Interviewer: What is the target?

Designer: AvrRpt2, a bacterial papain-like cysteine protease. Every structure and outcome here is computed by a structural model, so the effects are plausible but untested.

Interviewer: The target's sequence is: MAYTVPNMKLIPQDKGMSCWYASAQMLINWRREMYQMSEMGILDPSEDTGSQSIYALDSGIQNPQIVAMARRLGLVAVPPLSPTEDAIENWLFQYGPLWVNGISHIVVIAGIKAGNVLIYDPSPVNKGSIGWRSLDTWYVGNAVDSRDTANSVQTVFLHCP

The starting design, an 82-residue minibinder, is: MSNEERARELAEYIKAEFPQFKNVEIRTNPAGNPAVIAELIPKDGDDVAAHLTIMFVPGKVAPASEGLPDEDLARILERANQ

The predicted pose of the binder on its target:
């Protein structure tokens, strides 16, 4: 069944290496606008000193920093699994949008339809884009570096609580 | 009226007023929020030509749609907010 996360809003990145930051903003702002139940903090990255420090350098974010950021922001990291269309659909329905790291870029998945995922991309700077991409083609090319035979780049999915 | 009842009434409204939707379902997430999900798949069955999600959360009706005329979405949302 096709599913698109309701009430999604695009937040473009405002610096060259700030896709991770804008993508986290999309999740946190979505969660805050959809549900008003939590007294326990989810944090926008602009409210998190750790995220602000990395953002100010415009250095991008590395895997150990991603796990630490998720904990500070109240996002949940999913263990690295090869996601099926059904798994993504269930995660989107249960948790809303998904923050996804790739080899060099981070985006938000907000829909699933016939083997395609709806990508809310914070790039280009100050513009962003929204578009459908083939799950099989996009995910493999974005999440795994075929040149890294010693260790595959682990995809990290983050979702709201 | 409970959000479950609102979802059931909206699903019946969509079935009656928009018979082009062939798959009208209600799904409830683990938090107890029901969503009406509707899609149109052409007779060849390969592509979703239009789809709609209307989720009822406390204090909010949250939509997503693709391929649906703006006028039709507006009618559905008006009914959902009653």
């Amino acid at each position: 069944m096709a599913y698109t996360v309701p009430n999604m809003k695009l937040i473009p990145q405002d610096k060259g290496m700030s896709c991770w930051y804008a993508s986290a903003q999309m999740l946190i702002n979505w969660r805050r606008e959809m549900y008003q139940m939590s007294e326990m903090g989810i944090l926008d990255p602009s409210e998190d000193t750790g995220s602000q420090s990395i953002y100010a350098l415009d250095s991008g974010i590395q895997n150990p920093q991603i796990v630490a950021m998720a904990r500070r922001l109240g996002l949940v990291a999913v263990p690295p699994l090869s996601p099926t269309e059904d798994a993504i659909e269930n995660w989107l329905f249960q948790y809303g949008p998904l923050w996804v790291n790739g080899i060099s870029h981070i985006v938000v998945i907000a829909g699933i339809k016939a083997g395609n995922v709806l990508i809310y991309d914070p790039s280009p700077v100050n513009k962003g884009s929204i578009g459908w991409r083939s799950l099989d083609t996009w995910y493999v090319g974005n999440a795994v570096d075929s040149r890294d035979t010693a260790n595959s780049v682990q995809t990290v999915f983050l979702h709201c609580p | 009226m409970s959000n479950e009842e609102r979802a059931r009434e909206l699903a019946e409204y969509i079935k009656a007023e928009f018979p082009q939707f062939k798959n009208v379902e209600i799904r409830t997430n683990p938090a107890g929020n029901p969503a009406v999900i509707a899609e149109l798949i052409p007779k060849d069955g390969d592509d979703v030509a239009a789809h709609l999600t209307i989720m009822f959360v406390p204090g909010k009706v949250a939509p997503a749609s693709e391929g649906l005329p703006d006028e039709d979405l507006a009618r559905i949302l008006e009914r959902a907010n009653q």

Where is the site?

Designer: It spans the target's N-terminal stretch, Met1 to Asn7, a patch from Glu33 to Gln36, helical Glu89 and Phe93 to Tyr95, and the area around Lys113 and Trp132. The binder faces it mainly with four strands.

Interviewer: Which direction does binding move with p.Glu39Met/p.Val57Lys?

Designer: Sharply downward, in the prediction. Binder Glu39 rests against target Met1 and hydrogen-bonds to the backbone of target Ala2, while binder Val57 grazes target Met34 and Tyr35. Methionine cannot make that bond, but the variant has no reliable pose, and neither mutation can be singled out.

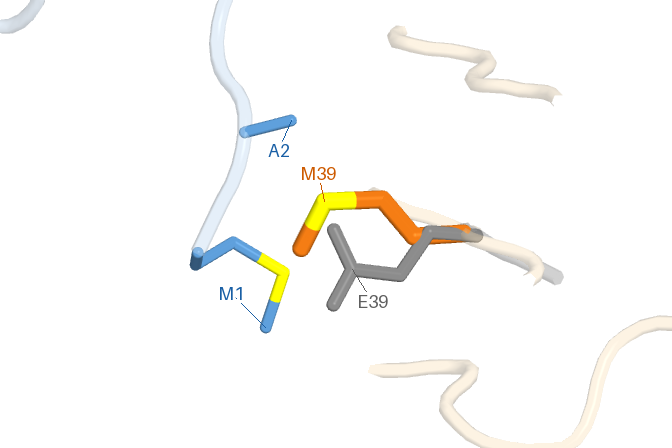
p.Glu39Met, overlaid on the earlier pose near target Met1 and Ala2, with the old side chain gray, the new one orange and target residues blue. In every panel, a dashed line is a polar contact in that particular model; only those that persist from model to model count as bonds in the text.

Interviewer: Should I expect p.Val48Arg to boost binding?

Designer: No, expect a decline. The binder's loop valine nestles against target Ala2 and Lys113, whereas arginine finds no lasting contact. A long, positive side chain probably sits poorly beside that lysine.

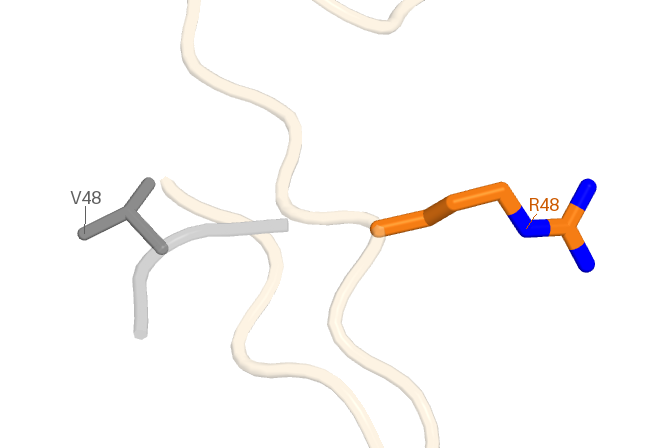
p.Val48Arg, with the old binder overlaid on the new pose and no target residue close enough to draw.

Interviewer: Predict the outcome of p.Met55Ile on complex formation.

Designer: It is predicted to be disfavoured. Isoleucine keeps methionine's contact with target Pro6 and adds Met34, but binder Ala62 leaves target Pro6 and binder Pro63 loses its backbone bond with target Asn7. Branching may nudge the neighbouring strand away.

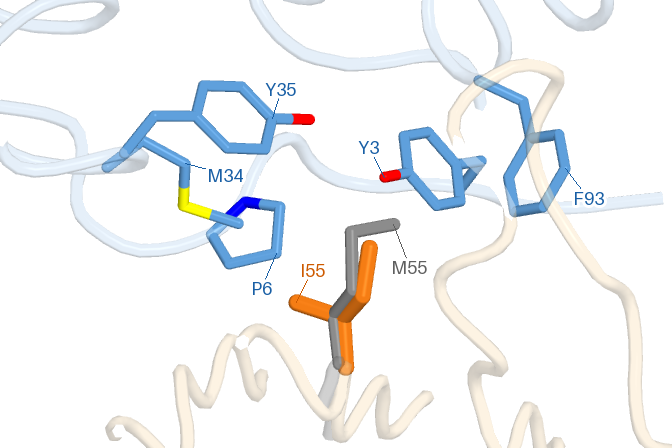
p.Met55Ile with target Tyr3, Pro6, Met34, Tyr35 and Phe93.

Interviewer: Does p.Thr53Ser/p.Ala62Leu leave binding better or worse than the best design so far?

Designer: Far worse, the model predicts. Binder Thr53 touches target Tyr3, and binder Ala62 touches target Pro6 and Met34. Serine drops a methyl group and leucine adds bulk; either might matter, and no trustworthy pose emerges to separate them.

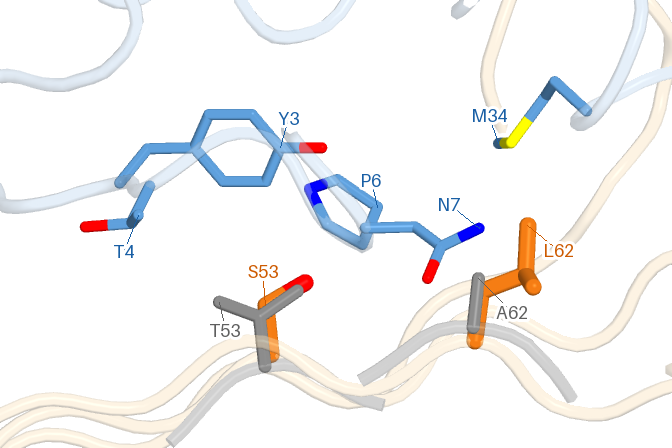
p.Thr53Ser/p.Ala62Leu with target Tyr3, Thr4, Pro6, Asn7 and Met34.

Interviewer: Which way does binding go with p.Glu66Asp?

Designer: Upward, as modelled, so this mutation is carried forward. Aspartate keeps glutamate's salt bridge with target Lys113 and its packing against Trp132, though not the hydrogen bond to that tryptophan. The contacts don't explain the gain; perhaps a shorter side chain costs less to hold still.

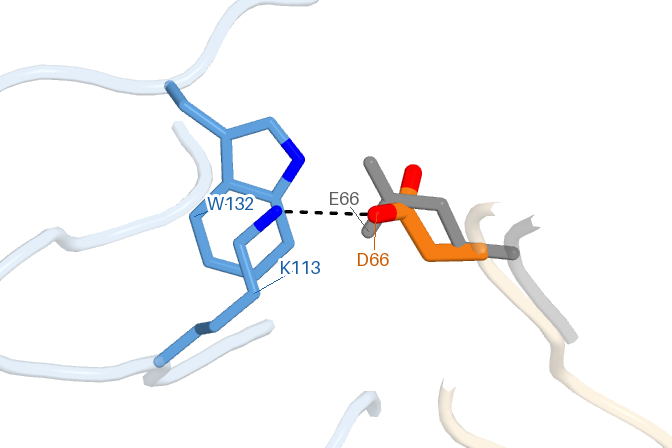
p.Glu66Asp with target Lys113 and Trp132.

Interviewer: Should I expect a boost from p.Arg27His?

Designer: No, a decline is predicted. Binder Arg27 forms a salt bridge with target Glu89 and lies against Phe93. Histidine, shorter and mostly neutral, keeps only the Phe93 contact, apparently with nothing to compensate.

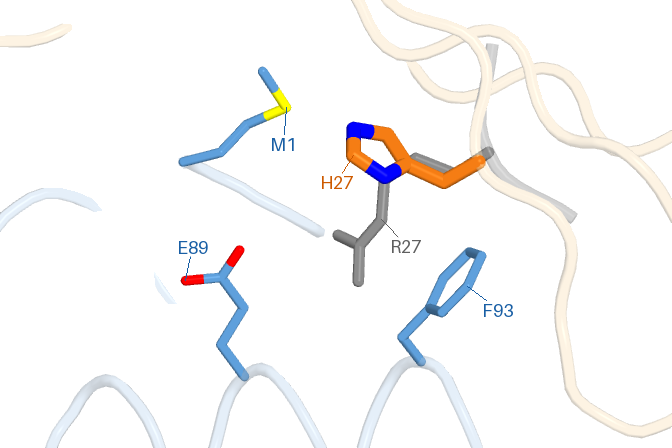
p.Arg27His with target Met1, Glu89 and Phe93.

Interviewer: What do you predict for complex formation with p.Arg27Trp?

Designer: It should be about unaffected, so arginine stays. The salt bridge goes again, but tryptophan spans target Phe93 and Met1, and binder Thr53 reaches target Pro6. Broader packing may offset the lost charge pair.

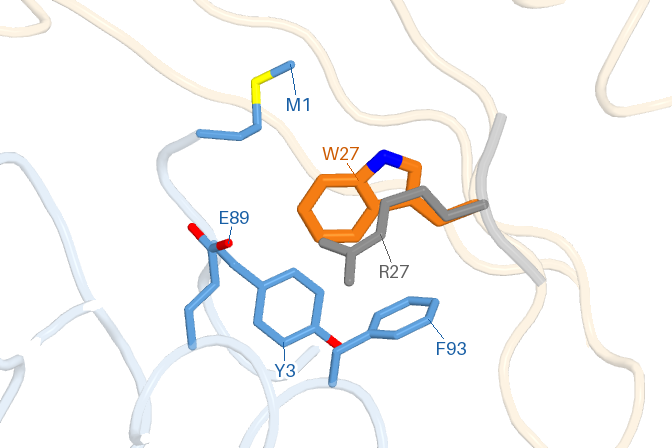
p.Arg27Trp with target Met1, Tyr3, Glu89 and Phe93.

Interviewer: Tell me whether p.Pro30Lys leaves binding better or worse.

Designer: Better, by prediction, and it joins the best design so far. Proline leans on target Gln94. Lysine hydrogen-bonds to it through the binder's backbone, and both bonds to and packs against target Tyr95. Proline lacks a backbone NH, so freeing that group may help. Binder Met55 also gains target Phe93, although binder Glu25 and Ile37 leave target Met1.

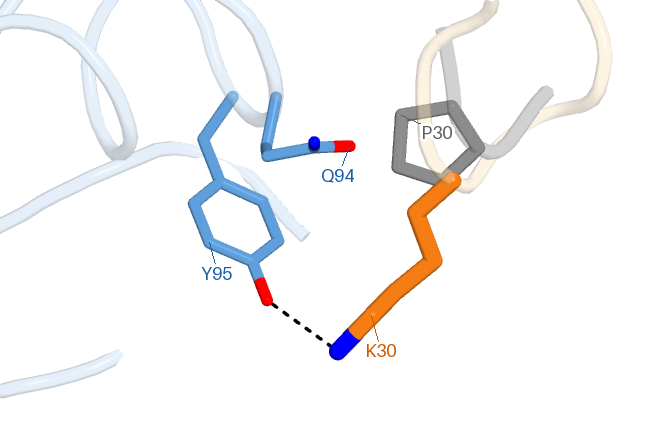
p.Pro30Lys with target Gln94 and Tyr95.

Interviewer: Where does p.Val48Ile take binding?

Designer: Nowhere much; the prediction stays flat and valine remains. Isoleucine keeps target Ala2 and Lys113 and adds Met1. Similar branched, nonpolar side chains seem to serve equally here.

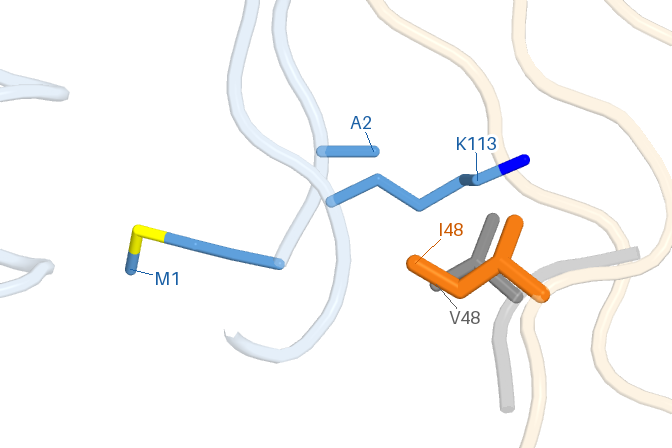
p.Val48Ile with target Met1, Ala2 and Lys113.

Interviewer: Is p.Thr53Phe likely to boost binding?

Designer: No, expect a steep decline. The ring extends threonine's contact with target Tyr3 to Pro6 and Phe93. However, binder Ile37, Glu39 and Val48 lose packing against target Phe93, Met1 and Ala2 respectively. Bulk in this central strand may prop the surfaces apart.

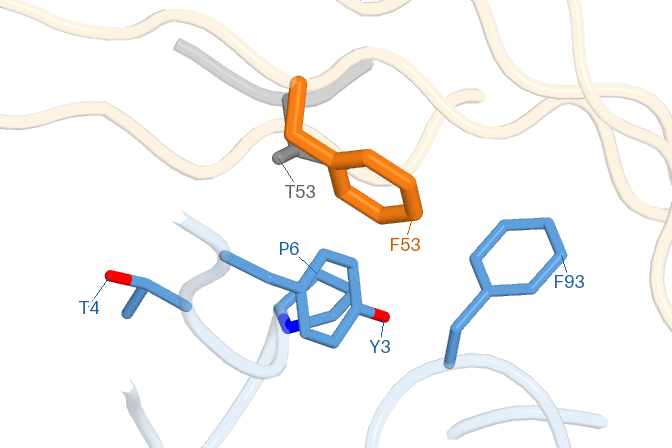
p.Thr53Phe with target Tyr3, Thr4, Pro6 and Phe93.

Interviewer: Predict how p.Val57Asp affects complex formation.

Designer: It is predicted to be strongly disfavoured. Binder Val57 now sits against target Met34 and Tyr35; aspartate keeps only Met34, and binder Met55 trades target Phe93 for Pro6. This largely nonpolar patch probably resists charge, which would also fit the earlier trial containing lysine here.

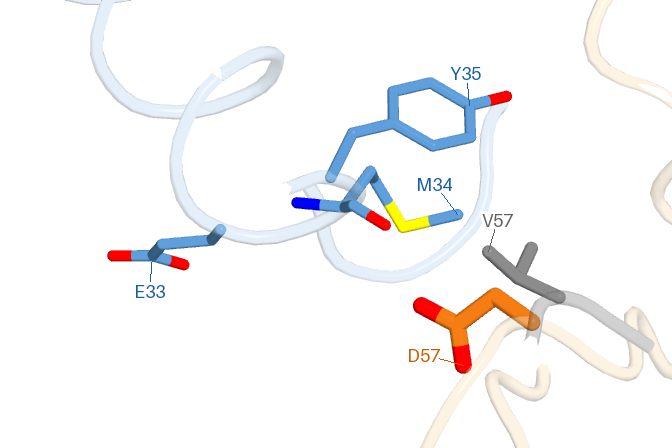
p.Val57Asp with target Glu33, Met34 and Tyr35.

Interviewer: Is binding better or worse with p.Val48Pro/p.Ala64Val?

Designer: Worse, in the model. Proline only brushes target Ala2 and Lys113, loosening valine's hold, while binder Val64 keeps alanine's contacts with target Thr4 and Pro6. Binder His51 also leaves target Tyr3. Either mutation could be responsible.

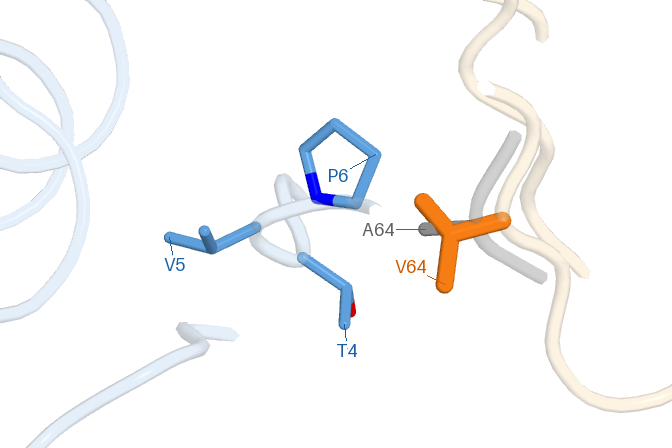
p.Ala64Val with target Thr4, Val5 and Pro6.

Interviewer: Which direction does binding move with p.Arg27Val?

Designer: Far downward, as computed. Valine still touches target Phe93 but loses the Glu89 salt bridge, and binder Val48 and Val57 slip off target Lys113 and Tyr35 respectively. This position seems to need arginine's charge or tryptophan's breadth, and valine offers neither.

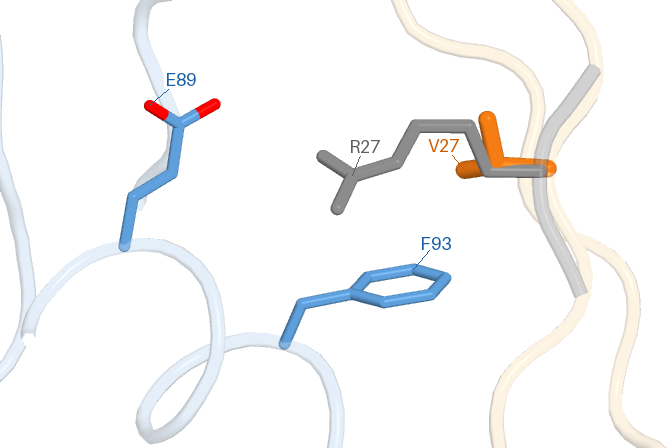
p.Arg27Val with target Glu89 and Phe93.

Interviewer: Should I expect p.Glu39Tyr/p.Met55Tyr to boost binding?

Designer: No, expect a large decline. Binder Tyr39 touches target Ala2 but loses glutamate's bond to its backbone and the Met1 contact. Binder Tyr55 keeps methionine's packing on target Met34 and Phe93, adds Tyr3 and Pro6, and hydrogen-bonds to Tyr3 and the Phe93 backbone. The lost bond or crowding could outweigh those gains; this trial cannot say which.

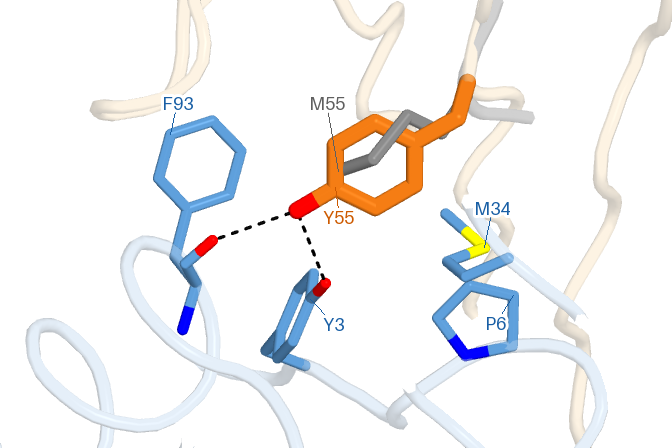
p.Met55Tyr with target Tyr3, Pro6, Met34 and Phe93.

Interviewer: Predict the outcome of p.Ile37Leu/p.Pro63Thr on complex formation.

Designer: It is predicted to be favoured, and both are carried forward. Leucine keeps target Tyr3 and swaps Phe93 for Met1. Where proline now only skims target Pro6 and Asn7, threonine's backbone hydrogen-bonds to Asn7, including main chain to main chain. Binder Thr53 gains a bond to target Thr4's backbone, and binder Asn23 and Glu25 reach target Met1, although packing at target Met34 and Tyr35 thins. The N-terminal stretch appears better held, with neither mutation separately creditable.

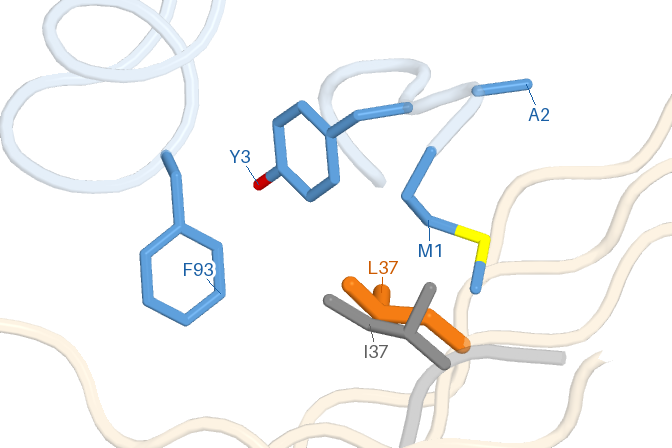
p.Ile37Leu with target Met1, Ala2, Tyr3 and Phe93.

Interviewer: Tell me whether p.His51Phe/p.Ala62Ile binds better or worse than the best design so far.

Designer: Much worse, by prediction. Phenylalanine packs against target Ala2, Thr4 and Lys113, but loses histidine's Thr4 hydrogen bond and Trp132 contact. Isoleucine keeps alanine's partners, target Pro6, Asn7 and Met34. Binder Thr53 also loses its bond to target Thr4. Lost polar anchoring, extra bulk or both may be the cause.

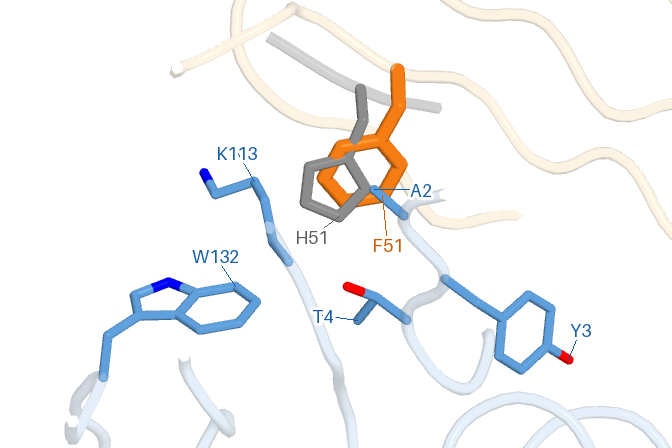
p.His51Phe with target Ala2, Tyr3, Thr4, Lys113 and Trp132.

Interviewer: Which way does p.Asn29Lys/p.Ala31Pro move binding?

Designer: Downward, in the prediction. Lysine keeps asparagine's contacts with target Tyr35, Phe93 and Gln94 and adds a bond to Gln94's backbone, but approaches positive target Arg31. Proline gives up alanine's contact with target Tyr35, and binder Lys30 loses its Gln94 bond and Tyr95 packing on the target. Repulsion or a reshaped loop could each explain it.

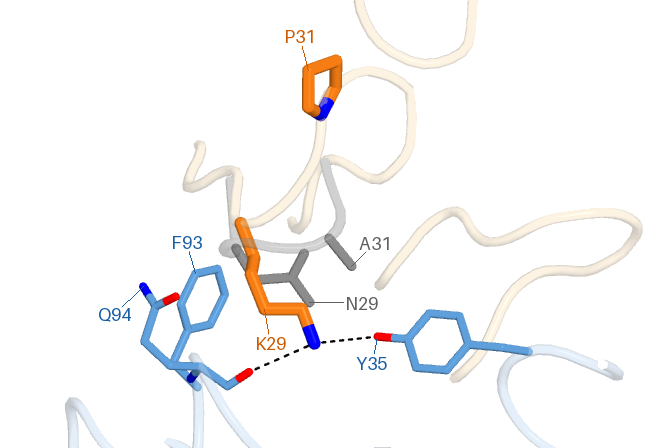
p.Asn29Lys/p.Ala31Pro with target Tyr35, Phe93 and Gln94.

Interviewer: Which design is best overall?

Designer: The one carrying p.Pro30Lys/p.Ile37Leu/p.Pro63Thr/p.Glu66Asp. It is predicted to bind far better than the start, with a confidently modelled interface.

Its sequence is: MSNEERARELAEYIKAEFPQFKNVEIRTNKAGNPAVLAELIPKDGDDVAAHLTIMFVPGKVATASDGLPDEDLARILERANQ

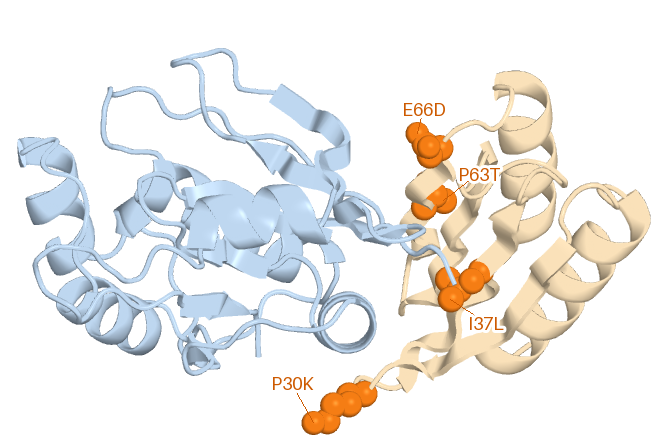
The final complex, with the target pale blue, the binder pale orange and side chains that differ from the start as orange spheres.

Interviewer: What does this target want from a binder?

Designer: The predictions favour holding the target's N-terminal stretch with hydrogen bonds from binder Glu39, His51, Thr53 and the Thr63 backbone. Around these they favour modest nonpolar side chains: leucine at binder position 37, valine or isoleucine at 48, methionine at 55, valine at 57 and alanine at 62 and 64. Evidence at 37, 39, 51 and 62 to 64 comes only from paired mutations.

At the edges, they favour binder Asp66 against target Lys113, binder Lys30 beside target Gln94 and Tyr95, and arginine at binder position 27 for target Glu89, with tryptophan about equal. They argue against smaller side chains at 27, a bulky ring at 53, charge at 57, positive charge near target Lys113 and possibly Arg31, and gaining local contacts at the expense of the surrounding ones.